Side-chain replacements in a minibinder for a LytTR family DNA-binding domain

The target was a LytTR family transcriptional regulator DNA-binding domain-containing protein from Alloscardovia omnicolens.

Target sequence: MVEQIAIETTDGNLYVKTSDIYYMEVRSHKLYYYTAHGVLTAWNSLKAAFTQVENSNFALISRYNVVNLAHVNKYDPVSGDIMVHDTLLHVSRSARREISNKLLEFHARNA

Starting binder sequence: QEEERRRESERSREDIRREIREKLIRAREMIKEFERRGDNEEARIDFLRFIFELLFELRQRQQ

Predicted structure:
Amino acid sequence: MVEQIAIETTDGNLYVKTSDIYYMEVRSHKLYYYTAHGVLTAWNSLKAAFTQVENSNFALISRYNVVNLAHVNKYDPVSGDIMVHDTLLHVSRSARREISNKLLEFHARNA
Amino acid sequence: QEEERRRESERSREDIRREIREKLIRAREMIKEFERRGDNEEARIDFLRFIFELLFELRQRQQ
Repeated sequence: MVEQIAIETTDGNLYVKTSDIYYMEVRSHKLYYYTAHGVLTAWNSLKAAFTQVENSNFALISRYNVVNLAHVNKYDPVSGDIMVHDTLLHVSRSARREISNKLLEFHARNA
Repeated sequence: QEEERRRESERSREDIRREIREKLIRAREMIKEFERRGDNEEARIDFLRFIFELLFELRQRQQ
């Protein structure tokens, strides 16, 4: 499991604990990391950022978002609504089966 | 008295964790059965919604 990653932010390179990352979002051609310490804007693509953390508790829920499963507080597999920390996001229809399975596995492993 | 209260609190937390694990194991077994049968996707999704509602309710009580 990857515990820290290097992020090339718009203000320089930072090392960030993966446990401090709630989710990532692509918006207006920029990548945003929503973390316990604030929002970081980075140059990475969402795919590249997900590759950095694919061996951790992160999952791609749509073409716009990667979420940390450790910070999911609610999930409705019927609607796709998923609450990550304090933010409501949406799991794409095509991703819901995979996300449901990953979330069950995460909680079974970490119970 | 404080030591006894501490032991009861730890036992309660362990009981909740065990219940969560048992329910998750059963839920995963049922999901595998739904997938094996392959014939009632709506029932599988409704079951998953129920399981996630219960899971997150129980985990909130741990905090």

All structures and outcomes here are computed, with each comparison resting on a predicted interface score that no experiment has confirmed.

The first variant, K32E, was inferior by the score to the starting design, which remained the working design. Neither lysine nor glutamate at this position in the binder's first helix held a steady contact with the target, so the interface contacts left the cost of the charge reversal unexplained.

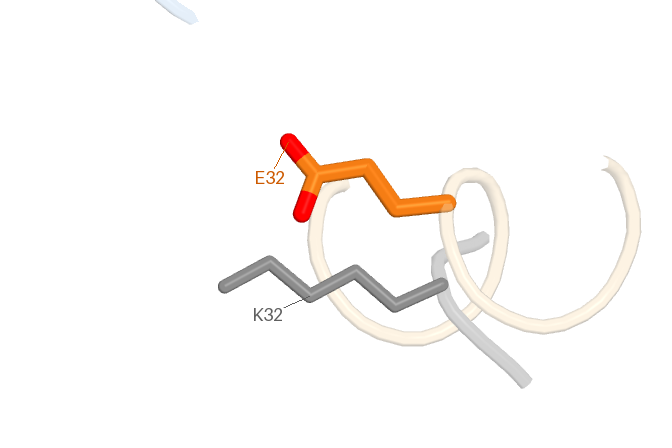
K32E, with no target residue close enough to draw; close-ups show the old side chain in gray, the new one in orange and target residues in blue. Here and below, any dashes link polar atoms that lie close in one sampled model; a bond that most other predictions lack is treated as absent in the text.

R44D, in the second helix, was far inferior. The binder's Arg44 had sat near the target's Arg97, like charge beside like, yet with aspartate the complex could not be modelled confidently. An acid might seem the natural partner, but the binder's Glu35 and Glu41 already formed salt bridges with Arg97, and a third may have crowded the site with negative charge.

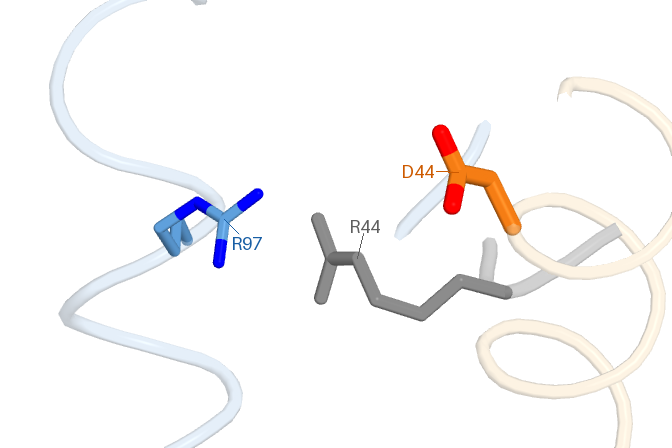
R44D near the target's Arg97, with the variant laid onto the earlier design's pose.

R28Q left the score about level and was not kept. Arg28, in the binder's first helix, had only grazed the target's Leu104 and Ala108. Glutamine rested against Leu104, but the closer contact brought no evident gain.

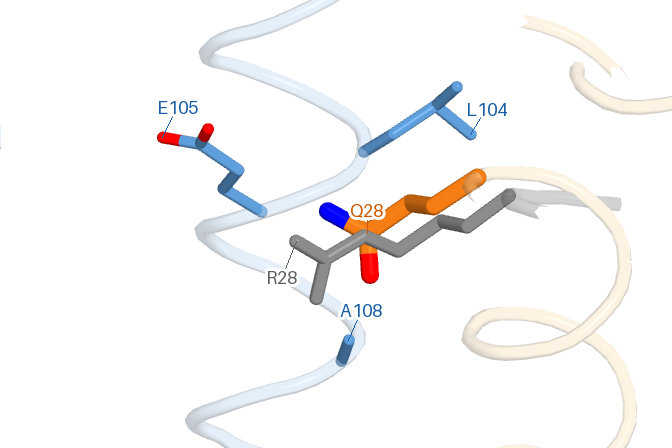
R28Q with the target's Leu104, Glu105 and Ala108.

R28L likewise scored on a par with the working design and was set aside. Leucine lay against the target's Leu104 and Glu105. Elsewhere, the binder's Leu48 reached the target's Ser100 while its Ile45 left Pro77, so gains and losses may have balanced.

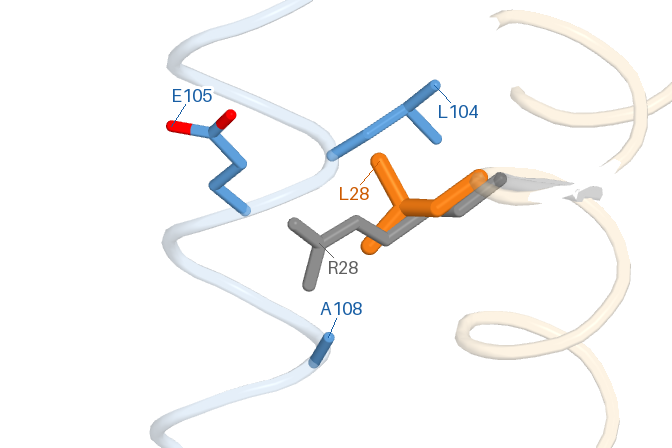
R28L with the target's Leu104, Glu105 and Ala108.

I45T made little difference, and isoleucine stayed. From the binder's second helix, threonine met the same target loop residues, Pro77 and Val78. Both side chains are beta-branched, and the smaller, more polar one apparently sufficed.

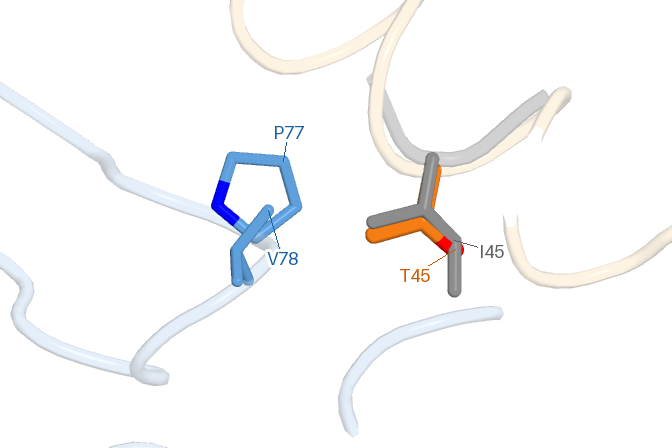
I45T with the target's Pro77 and Val78.

L24V was superior by the score and became the working design. In the binder's first helix, Leu24 had touched the target's His107 and Ala108, whereas valine touched Leu104 and Ala108. The binder's Ile20 also reached the target's Ala111, and Arg59 lost its hydrogen bond to the target's His107 while gaining contact with Phe106. A shorter side chain may have let the helices settle together more comfortably.

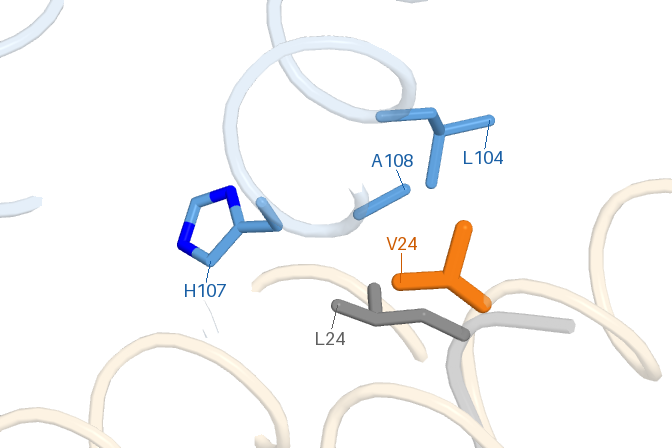
L24V with the target's Leu104, His107 and Ala108.

F56R proved far inferior to the new working design. Phe56, in the binder's second helix, had covered the target's Val72, Asn73, Lys74 and His107; arginine yielded no reliable arrangement of the complex. The site probably favored a broad nonpolar ring over a flexible positive charge beside Lys74.

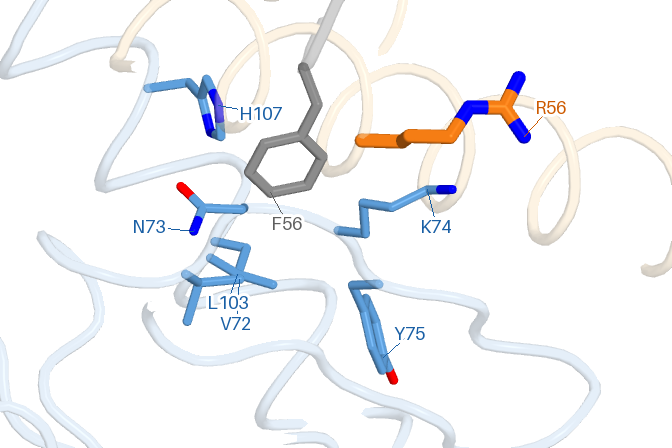
F56R laid onto the earlier design's pose, with the target's Val72, Asn73, Lys74, Tyr75, Leu103 and His107.

A27F was inferior by the score. The binder's Ala27 had brushed the target's Leu104, but the much larger phenylalanine found no lasting contact. The binder's Leu55 and Arg59 also came away from the target's His107 and Phe106, respectively, suggesting that the added bulk disturbed the fit of the second helix.

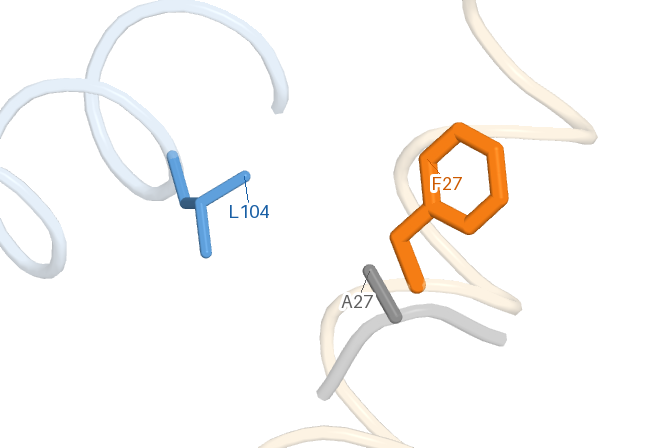
A27F with the target's Leu104.

With L55H, the variant was far inferior. The binder's Leu55 had leaned on the target's His107. Histidine hydrogen-bonded to that residue and to the target's Leu69 backbone, and also touched Leu103. However, the binder shifted, losing the salt bridge from its Glu41 to the target's Arg97 and contacts with Pro77 and Ala111. The new hydrogen bonds seemingly came at the expense of the wider fit.

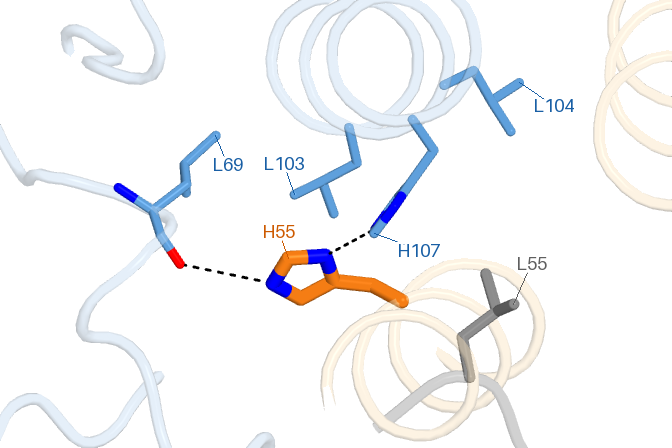
L55H with the target's Leu69, Leu103, Leu104 and His107.

F52I, too, was far inferior by the score. The binder's Phe52 had spanned the target's Tyr75, Pro77, Ser100, Leu103 and Leu104. Isoleucine held on to Tyr75, Pro77 and Ser100 but missed the leucines. Hydrophobic character alone was apparently insufficient in a pocket that took the full reach of a ring.

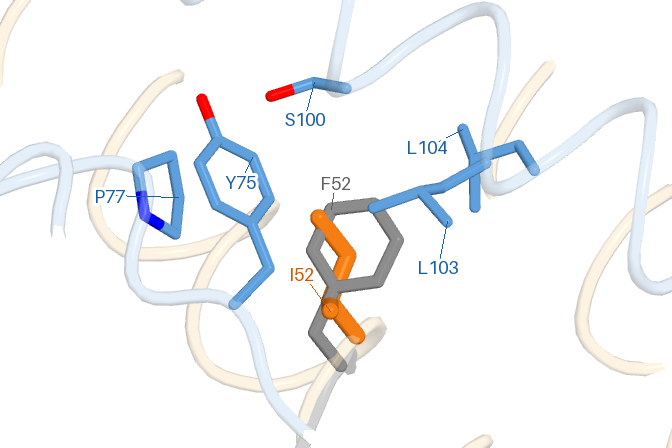
F52I with the target's Tyr75, Pro77, Ser100, Leu103 and Leu104.

I20M and E35Q together were far inferior and gave no dependable model of the complex. The binder's Ile20 had rested on the target's His107 and Ala111, while Glu35 had paired with Arg97. Neutral glutamine cannot form that salt bridge, and methionine is more flexible than isoleucine, but the cost could not be assigned to either replacement.

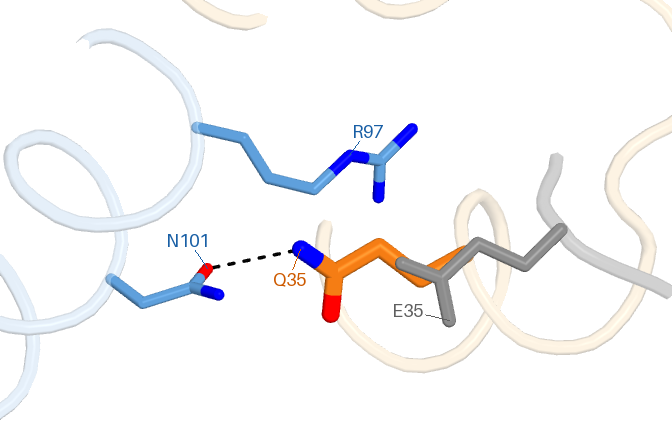
E35Q with the target's Arg97 and Asn101.

The pair V24S and I31L was superior, and both replacements entered the working design. The binder's Ser24 touched the target's His107 and Ala108, where valine had touched Leu104 and Ala108. Leu31 lightly met the target's Asn101 as well as Leu104, which isoleucine had only skimmed. The binder's Ala27 and Arg28 now lay against the target's helix, although Ile45 and Arg49 lost contacts with its Asp76 to Val78 loop. The first helix may have seated more closely, but neither replacement was tested alone.

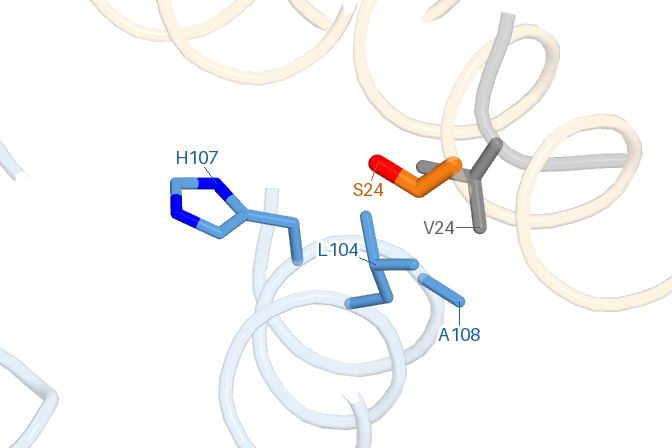
V24S with the target's Leu104, His107 and Ala108.

F47R came out far inferior by the score. Neither side chain at this second-helix position engaged the target consistently, yet the binder's Ser24 left the target's His107 and its Glu41 lost the salt bridge with Arg97. Phe47 may have supported the binder's own fold in a way that a charged residue could not.

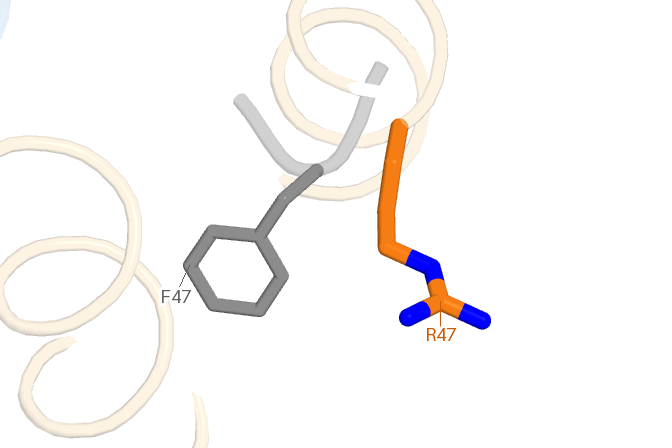
R47 and F47, the side chains of F47R, with no target residue close enough to draw.

R28L, made in the design carrying Ser24 and Leu31, was superior and was carried forward. Arginine and leucine both lay against the target's Leu104 and Glu105, so the contacts alone did not explain the gain. The same replacement had been neutral earlier. Its nonpolar surface perhaps paid off only once the neighboring changes had brought position 28 against the target's helix.

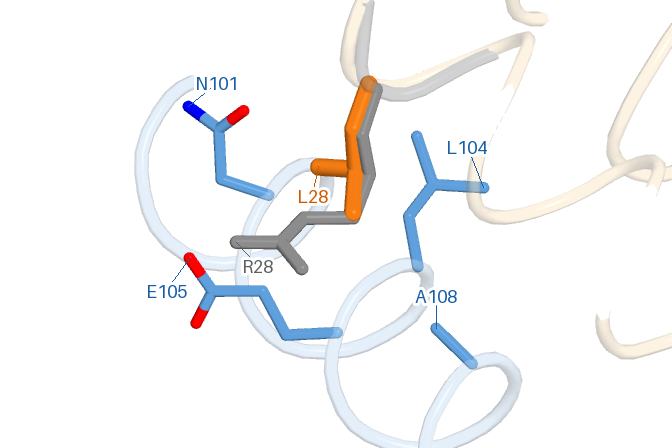
R28L with the target's Asn101, Leu104, Glu105 and Ala108.

Combining E35W with R44D gave a far inferior variant. The binder's Trp35 lay against the target's Arg97 in place of a salt bridge, Asp44 made no stable contact, and the Glu41 salt bridge disappeared too. Loss of this charge pairing was a plausible cause. Since R44D had been very costly alone, the result said little about tryptophan itself.

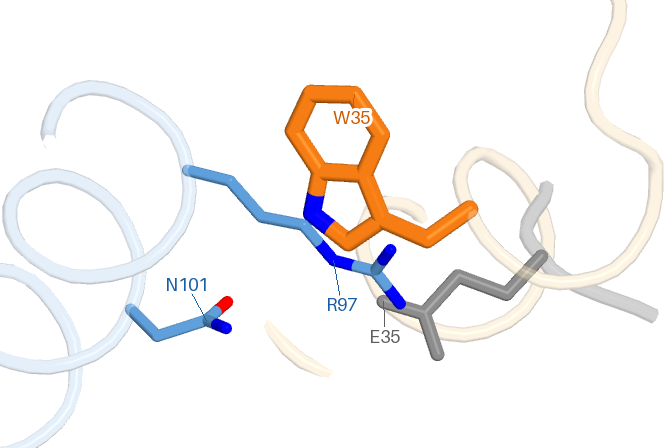
E35W with the target's Arg97 and Asn101.

R49K was roughly equal by the score and was not adopted. The binder's Arg49 had made only glancing contact with the target's Pro77 and Val78. Lysine packed against both and formed a salt bridge with Asp76. That bridge may have added little because ion pairs at an exposed edge compete with water.

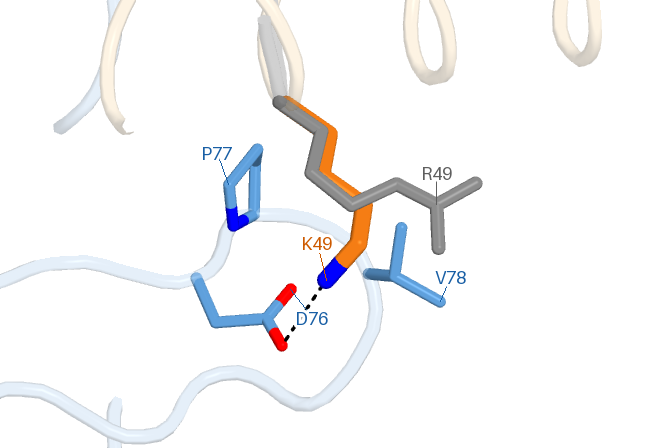
R49K with the target's Asp76, Pro77 and Val78.

R17Y with R21Y was far inferior to the working design. Both arginines, in the binder's first helix, had touched the target's terminal Ala111, and neither tyrosine kept a regular contact. The binder's Ile20 and Ser24 also lost their hold on the target's His107. Long, flexible side chains may have suited this chain end better than rings, though the two replacements were not separated.

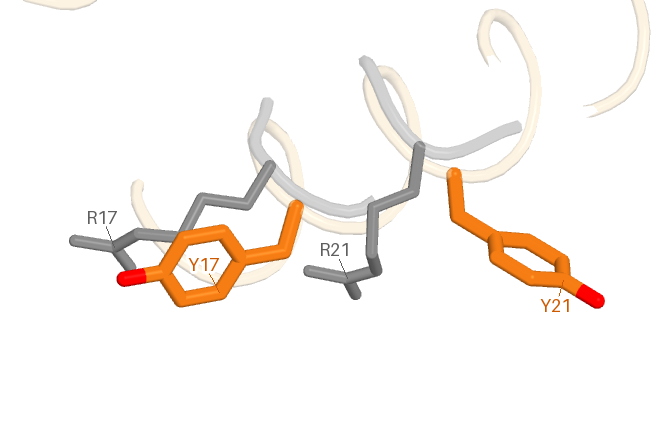
R21Y and R17Y, with the old binder laid onto the new pose and no target residue close enough to draw.

The best design overall differed from the start by L24S, R28L and I31L. It was far superior to the starting design by the score, and its interface was predicted with confidence.

Final binder sequence: QEEERRRESERSREDIRREIREKSIRALEMLKEFERRGDNEEARIDFLRFIFELLFELRQRQQ

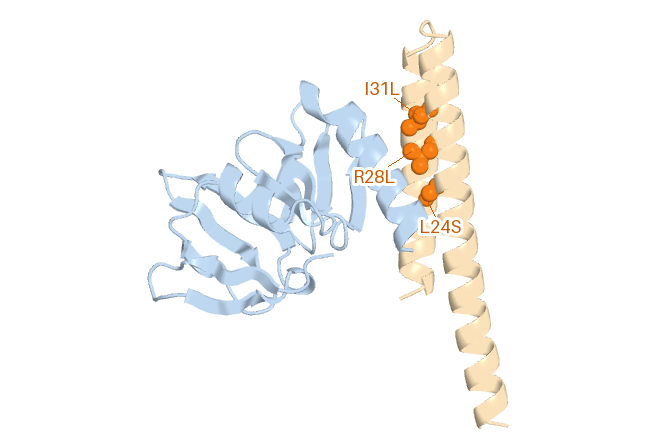
The whole final complex, with the target in pale blue, the binder in pale orange and the side chains that differ from the start as orange spheres.

The predictions for this target favored two aromatic anchors on the binder's second helix: Phe52 in the pocket between the target's Tyr75, Pro77 and Leu103 to Leu104, and Phe56 across its Val72 to Lys74. Along the target's Leu104 to Ala108, they favored small residues at binder positions 24 and 27, with leucine at 28 once Ser24 and Leu31 were present. The best design also kept its Glu35 and Glu41 paired with the target's Arg97, and its Arg17, Ile20 and Arg21 against the target's Ala111. Binder positions 45 and 49 tolerated the conservative replacements tried.

The predictions argued against trading the anchors for a smaller or charged side chain, adding bulk at binder position 27, or placing an acid at 44 or histidine at 55. They also favored retaining the binder's Lys32 and Phe47, although neither steadily touched the target. A new hydrogen bond or salt bridge did not by itself improve predicted binding; the gains came from modest changes on the helix facing the target's Leu104.